The target was a bacterial cytoplasmic protein, possibly a single domain of it.

Target sequence: MVIGACKIVLRIPDSQSLKSKRYIVRKIKDRVRHRFNVSISEVDDQDLWQVTSIGFATVSNDRKIVQSTLDQVVNMVEDMGVGELLDYTIEIL

Starting nanobody (VHH), numbered sequentially along the chain: QVQLQESGGGLVQAGGSLRLSCAASGRTDGIKEMAWFRQTPGKEREFVAAIIYSRDLTLYADSVKGRLTISRGNAKNTVSLQMNVLKPDDTAVYYCAAIVGVGGGYAEYWGQGTQVTVSS

Predicted complex (target, then binder):
Amino acid sequence: MVIGACKIVLRIPDSQSLKSKRYIVRKIKDRVRHRFNVSISEVDDQDLWQVTSIGFATVSNDRKIVQSTLDQVVNMVEDMGVGELLDYTIEIL
Amino acid sequence: QVQLQESGGGLVQAGGSLRLSCAASGRTDGIKEMAWFRQTPGKEREFVAAIIYSRDLTLYADSVKGRLTISRGNAKNTVSLQMNVLKPDDTAVYYCAAIVGVGGGYAEYWGQGTQVTVSS
Repeated sequence: MVIGACKIVLRIPDSQSLKSKRYIVRKIKDRVRHRFNVSISEVDDQDLWQVTSIGFATVSNDRKIVQSTLDQVVNMVEDMGVGELLDYTIEIL
Repeated sequence: QVQLQESGGGLVQAGGSLRLSCAASGRTDGIKEMAWFRQTPGKEREFVAAIIYSRDLTLYADSVKGRLTISRGNAKNTVSLQMNVLKPDDTAVYYCAAIVGVGGGYAEYWGQGTQVTVSS
């Protein structure tokens, strides 16, 4: 069993309130969940106007499948154009 | 509760400088982030700059980067906005804001705003 986890840190420059940031985070979560079999949530920075930390995880029997899924989610989030990717980390267990 | 009081607004010529100050009072030990926003009539409120205490981080809107500097004031509960090379487009009401941890969540607090007018 292979478990992969990723945390991304995004700056959301168009966010002018915590409410509008939460709406953008929900759009990201919904889009990712529709295309990928991952568990996804805002895992930190709920109290910041223009920064969010989003974590997601997946499981498979193949490390390459796990790595590919995590990479594809990161690419999808970047392609959405709703924020600037400040950092991300991947951990394969 | 937290009260925020801005000062330092006024009229200044283009290319000039101005220093805004914001003092927080009340229950200030729960402040997570302090920021400056600005608004012109008929437009949405716009983020300017923030100090994020939990990440020891400052952020700036692209439109003000390199010209405006947010910093802590001498008093612990004070932040300031040094505004240099001011342009007419910087004319707005500037609001100080804070995010505070309260009873299992977070609350936003806002000052009444201070007018900055940049003449050509």

All structures and effects on binding described here were computed, not measured, and are presumably reasonable estimates.

The first mutant combined Glu33Gln, Ile99Ala and Glu108Asp and ranked lower than the starting nanobody. All three original residues had touched target Trp49: Glu33 of CDR1 hydrogen-bonded to its backbone, while Ile99 and Glu108 of CDR3 also reached target Leu18. The mutant could not be placed reliably on the target. Shortening both CDR3 side chains may have left Trp49 poorly enclosed, although the substitutions were not separated.

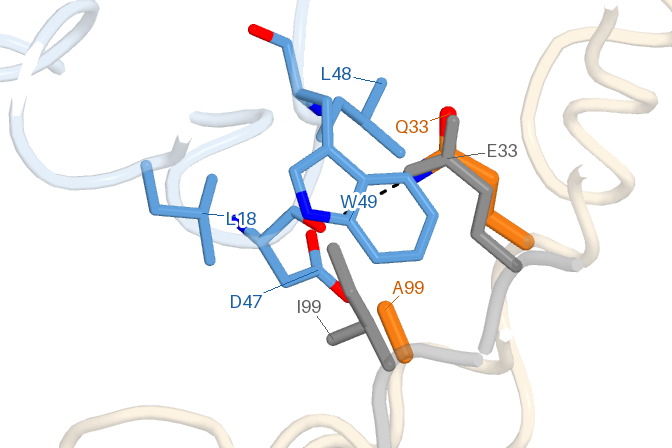
Glu33Gln and Ile99Ala near target Leu18, Asp47, Leu48 and Trp49, with old side chains in gray, new ones in orange and target residues in blue. Here and below, any dashes link polar atoms that lie close in one sampled model; the text goes by what most predictions agree on, which may be fewer bonds.

Ala97Phe caused a large predicted loss. Ala97, at the base of CDR3, had rested against target Trp49, and no dependable complex was obtained with phenylalanine. The added ring probably claimed space that the tryptophan needed.

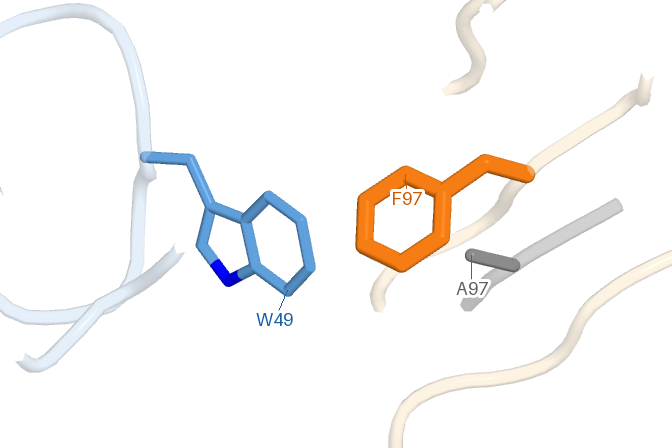
Ala97Phe beside target Trp49.

The triple substitution Glu33Met, Ala35Met and Ile99Met ranked far lower. Each of these binder positions had bordered target Trp49, and the mutant's binding mode was uncertain. Methionine is hydrophobic, but it lacks the polar end of Glu33 and is much longer than Ala35, so lost hydrogen bonding and crowding were both plausible causes.

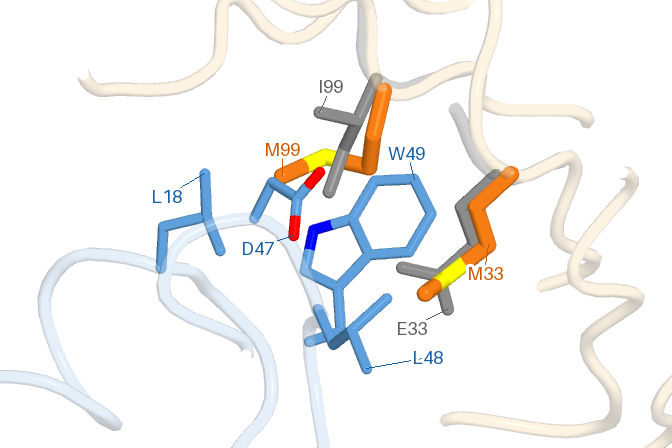
Ile99Met and Glu33Met laid onto the earlier design's pose, with target Leu18, Asp47, Leu48 and Trp49.

With Glu108Trp, predicted affinity decreased sharply. Glu108 had hydrogen-bonded to target Trp49 and to the backbone of target Leu18, while lying against both residues. A bulky indole cannot stand in for a carboxylate as a hydrogen-bond acceptor, which may explain why the mutant found no well-defined position on the target.

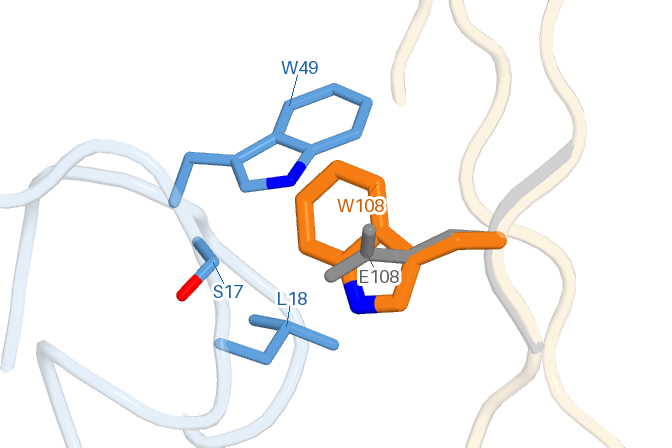
Glu108Trp laid onto the earlier design's pose, with target Ser17, Leu18 and Trp49.

Ala35Ile made the nanobody much less likely to bind, by the model. The methyl group of Ala35 in CDR1 had touched target Trp49, and with the larger, branched side chain no trustworthy arrangement emerged. As at binder position 97, the small residue appeared to leave room for the target's ring.

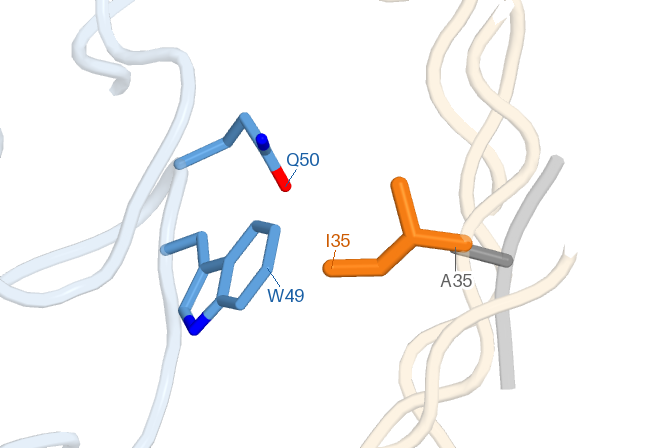
Ala35Ile near target Trp49 and Gln50.

A mutant carrying Ile99Val, Tyr106Asn and Glu108Ile ranked far worse. These CDR3 positions had together covered target Leu18, Asp47 and Trp49, with Tyr106 lying against Asp47. The substitutions trimmed two side chains and removed the hydrogen-bonding group of the third. Any of them could have been responsible, since the predicted complex was too uncertain to show new contacts.

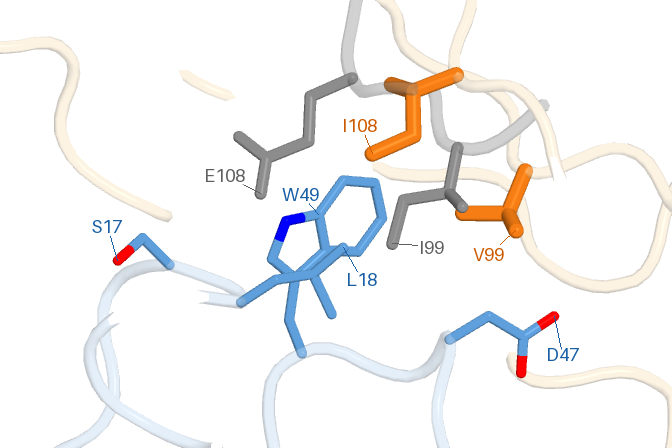
Ile99Val and Glu108Ile with target Ser17, Leu18, Asp47 and Trp49.

Ile99Met, Tyr106Arg and Glu108Val, at the same positions, also produced a large predicted loss. Arginine could in principle have paired with target Asp47, but no credible interface formed. Any such benefit may have been outweighed by giving up the tyrosine ring, the branched shape of Ile99 or the hydrogen bonds of Glu108.

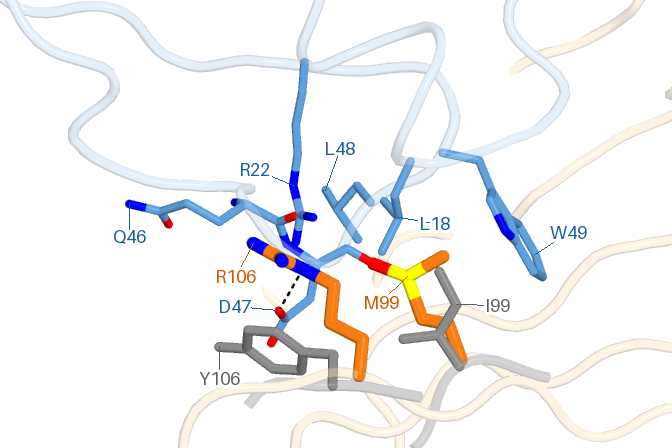
Ile99Met and Tyr106Arg with target Leu18, Arg22, Asp47 and Trp49.

Ser54Lys ranked higher than the starting nanobody and became the running best. Ser54 in CDR2 had only grazed target Leu48, whereas the longer, positively charged lysine formed salt bridges with target Asp44 and Asp45. Charge complementarity with this acidic stretch was the likely source of the predicted gain, which came even though binder Glu108 lost its hydrogen bond to the backbone of target Leu18.

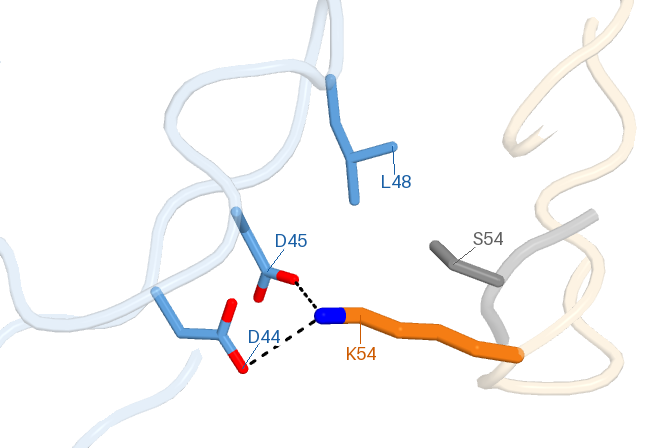
Ser54Lys with target Asp44, Asp45 and Leu48.

Adding Glu33Tyr, Leu59Ile and Ile99Leu to the running best greatly decreased predicted affinity. Binder Leu59 in CDR2 had lain against target Arg11, while Glu33 and Ile99 had flanked target Trp49. The mutant's placement was unreliable. Tyrosine may have been too bulky beside Trp49, although the altered branching at the other two positions could also have disturbed the fit.

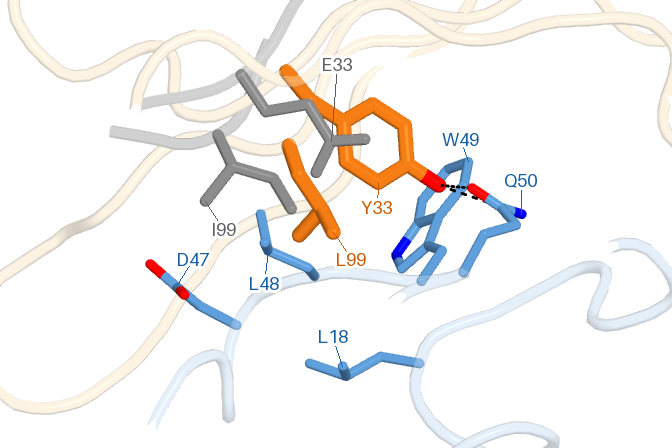
Glu33Tyr and Ile99Leu with target Leu18, Asp47, Leu48 and Trp49.

The combination of Lys32Tyr, Arg55His and Tyr106Ile ranked far below the running best, and its interface was unresolved. Binder Lys32 had formed a salt bridge with target Asp47, and Tyr106 had touched target Leu18 and Asp47 and hydrogen-bonded to Arg22. Binder Arg55 had contacted target Val9, paired with Asp45 and hydrogen-bonded to Ser53. Histidine, shorter and mostly uncharged, was unlikely to reproduce that network, but its share of the loss was unknown.

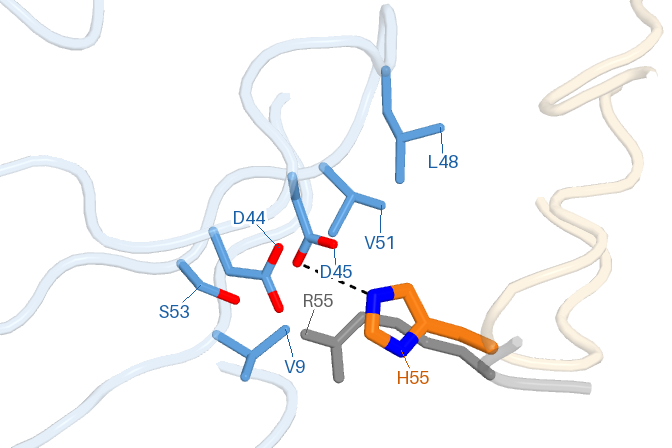
Arg55His with target Val9, Asp44, Asp45 and Ser53.

Ala97Tyr, Ala98Phe and Ile99Val together left the nanobody far less likely to bind, by the model. Binder Ala97 and Ile99 had been in close contact with target Trp49, and Ala98 in marginal contact. The mutant had no convincing binding mode, consistent with the crowding inferred earlier for an aromatic ring at position 97.

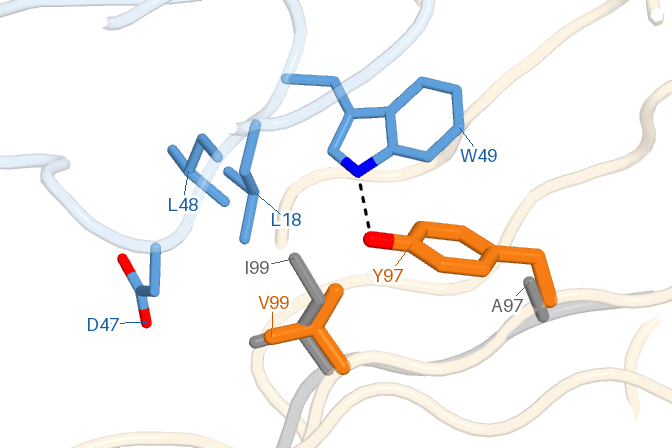
Ile99Val and Ala97Tyr with target Leu18, Asp47, Leu48 and Trp49.

Lys32Ile gave a large predicted gain and joined Ser54Lys in the running best. Isoleucine at this CDR1 position kept the contact with target Asp47 but gave up the salt bridge. Meanwhile, binder Lys54 settled against target Asp45 and Leu48, binder Arg55 gained close contact with Asp45, and binder Glu108 lost contact with target Leu18. The compact hydrophobic residue may have allowed CDR2 to seat more closely, and an exposed salt bridge can be worth little once the cost of shedding water is paid.

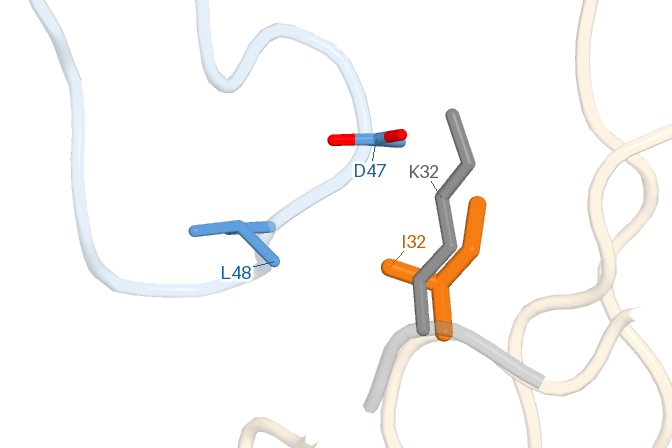
Lys32Ile with target Asp47 and Leu48.

The mutant with Leu59Val, Ile99Leu and Tyr106Arg ranked much worse. Binder Leu59 had touched target Arg11, Ile99 had touched target Asp47 and Trp49, and Tyr106 had spanned target Leu18, Gln46 and Asp47 while hydrogen-bonding to Arg22. No reliable complex remained to identify the cause. One possibility was that the new arginine lay unfavorably close to the positive charge of target Arg22.

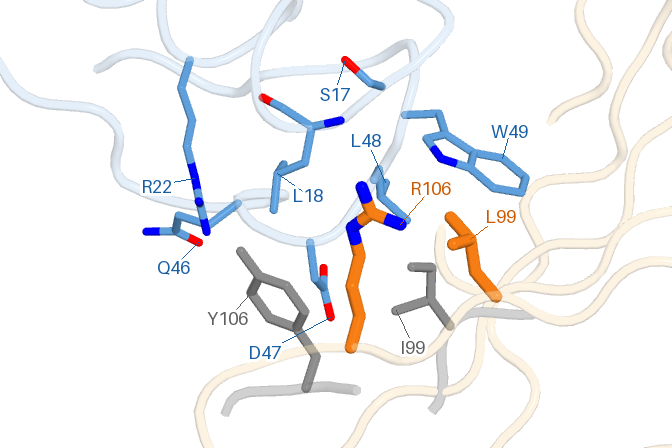
Tyr106Arg and Ile99Leu with target Leu18, Arg22, Gln46, Asp47 and Trp49.

Predicted affinity increased with Glu33Gln, Met34Glu and Ile52Val, and all three were carried into the running best. Binder Gln33 preserved the contacts with target Leu48 and Trp49, including the hydrogen bond to the Trp49 backbone, and added one to the backbone of target Asp47. Unlike glutamate, its neutral amide can donate as well as accept hydrogen bonds, which may have suited this acidic loop.

Binder Val52 touched target Leu48 as isoleucine had, and position 34 remained at the fringe of target Trp49. Binder Lys54 and Arg55 lost their close packing with target Asp45 but kept their salt bridges to it. The gain could not be assigned to a single substitution, but it showed that Glu33Gln, also present in the first mutant, was acceptable in this setting.

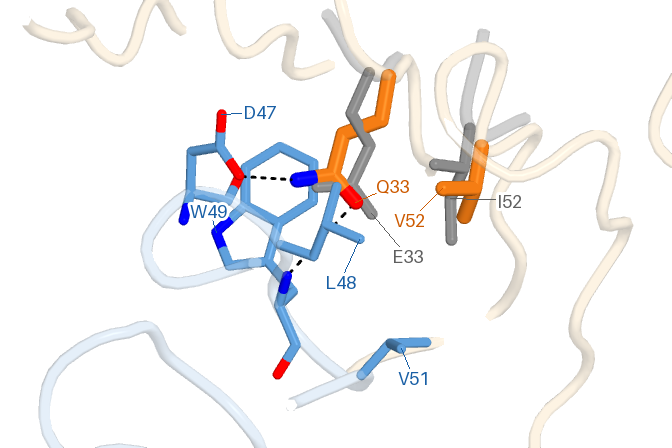
Glu33Gln and Ile52Val with target Asp47, Leu48, Trp49 and Val51.

Tyr106Leu ranked far lower than the running best. The tyrosine had extended across target Leu18, Gln46 and Asp47, whereas leucine reached only Asp47, and binder Ile99 lost its own contact with that residue. Renewed packing of binder Lys54 and Arg55 against target Asp45 did not compensate. Hydrophobicity alone appeared insufficient without the breadth of the ring.

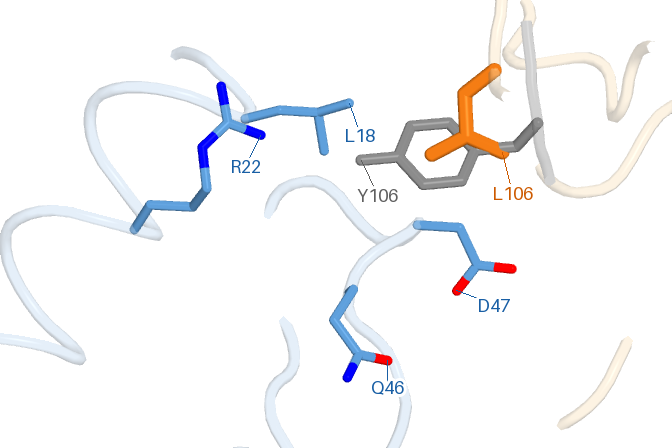
Tyr106Leu with target Leu18, Arg22, Gln46 and Asp47.

A large predicted loss followed Leu57Tyr, Ile99Met and Glu108Leu. Binder Leu57 in CDR2 had only brushed target Val51 and Leu86, while Ile99 and Glu108 had both adjoined target Trp49. The mutant's orientation on the target was uncertain. Leucine could not maintain the hydrogen bond from Glu108 to Trp49, a plausible contributor, although the other two substitutions may also have mattered.

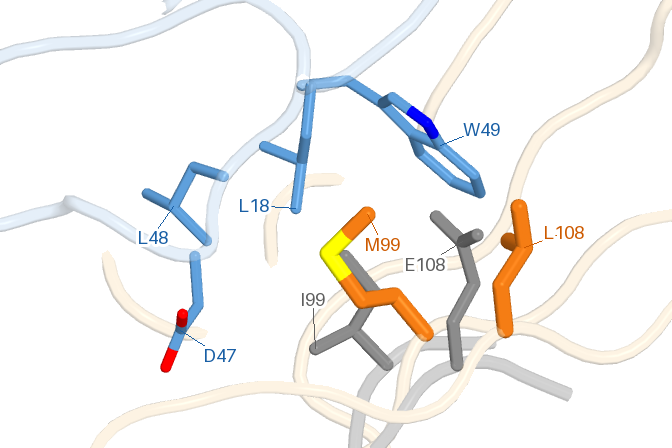
Ile99Met and Glu108Leu with target Leu18, Asp47, Leu48 and Trp49.

Tyr106Asp strongly decreased predicted affinity. The aspartate formed a salt bridge with target Arg22, but it lost the ring's packing and brought a negative charge close to target Asp47. In CDR2, binder Lys54 lost its contact with target Leu48 and a salt bridge to Asp47, while binder Arg55 paired with target Asp44 and approached the like-charged Lys7. The new ion pairs apparently did not offset the lost surface and added repulsion.

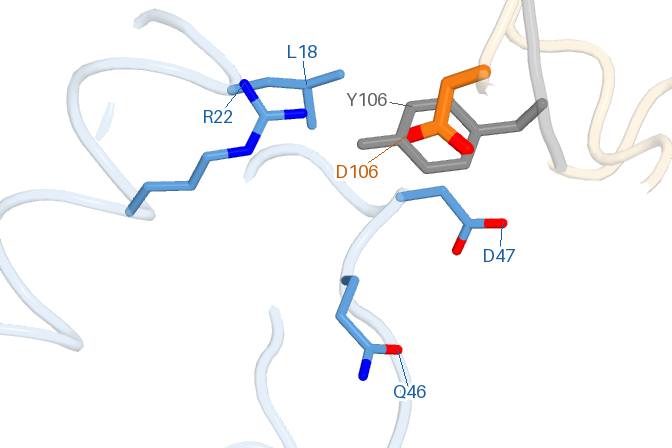
Tyr106Asp with target Leu18, Arg22, Gln46 and Asp47.

Val102Ile left the ranking essentially unchanged and was not retained. Neither side chain at this CDR3 position made persistent contact with the target, so the extra carbon probably had nothing to engage. Binder Arg55 came near the positive charge of target Lys7, without evident consequence.

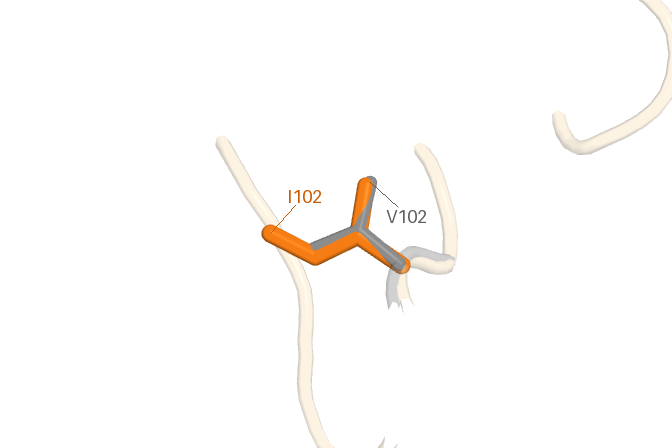
Val102Ile, with no target residue close enough to be drawn.

With Tyr106Gln, the nanobody was much less likely to bind, by the model. Glutamine still touched target Leu18 and Asp47 but no longer reached Gln46, and binder Arg55 again paired with target Asp44 while nearing Lys7. These modest contact changes did not fully explain the size of the loss. Together with the leucine and aspartate mutants, the result suggested that the broad, rigid tyrosine ring mattered.

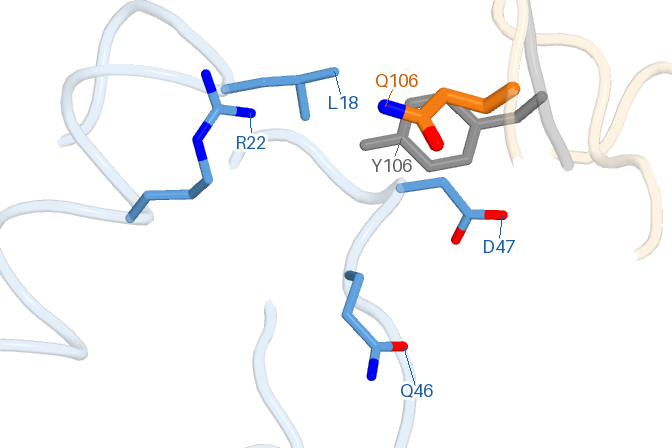
Tyr106Gln with target Leu18, Arg22, Gln46 and Asp47.

The best design overall carried Lys32Ile, Glu33Gln, Met34Glu, Ile52Val and Ser54Lys. It ranked far higher than the starting nanobody, and its interface was predicted with confidence.

Final sequence: QVQLQESGGGLVQAGGSLRLSCAASGRTDGIIQEAWFRQTPGKEREFVAAIVYKRDLTLYADSVKGRLTISRGNAKNTVSLQMNVLKPDDTAVYYCAAIVGVGGGYAEYWGQGTQVTVSS

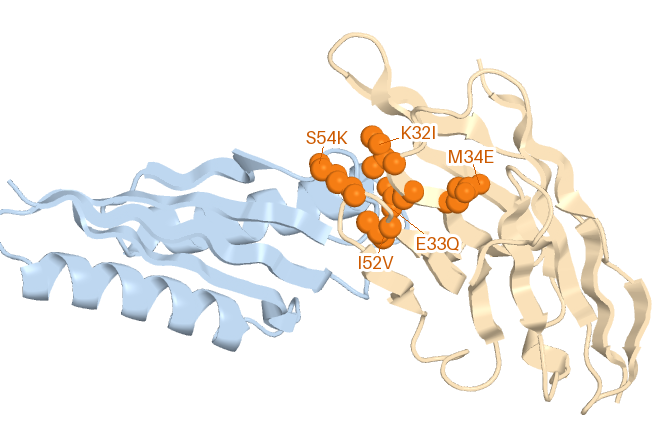
The whole final complex, with the target in pale blue, the binder in pale orange and the side chains that differ from the start as orange spheres.

Taken together, the predictions favored a binder that closely enclosed target Trp49. Small side chains at binder positions 35 and 97 appeared to make room for it, Phe37 and Ile99 supplied hydrophobic walls, and Gln33 and Glu108 supplied hydrogen bonds. Every mutant that replaced Glu108 or Ile99 ranked lower, although Ile99 was never changed alone.

Along target Asp44 to Leu48, the predictions favored long, positively charged side chains at binder positions 54 and 55, isoleucine over lysine at 32, and tyrosine at 106 to span target Leu18, Gln46 and Asp47. Gln33, Glu34 and Val52 were supported only as a group. Backbone hydrogen bonds linking binder Phe47 to target Gln16 and binder Tyr60 to target Arg11 were present in both the starting and final designs, but their importance went untested.

The predictions disfavored added bulk beside target Trp49, loss of the hydrogen-bond acceptor at binder position 108, and smaller, non-aromatic replacements for binder Tyr106, even one that gained a salt bridge.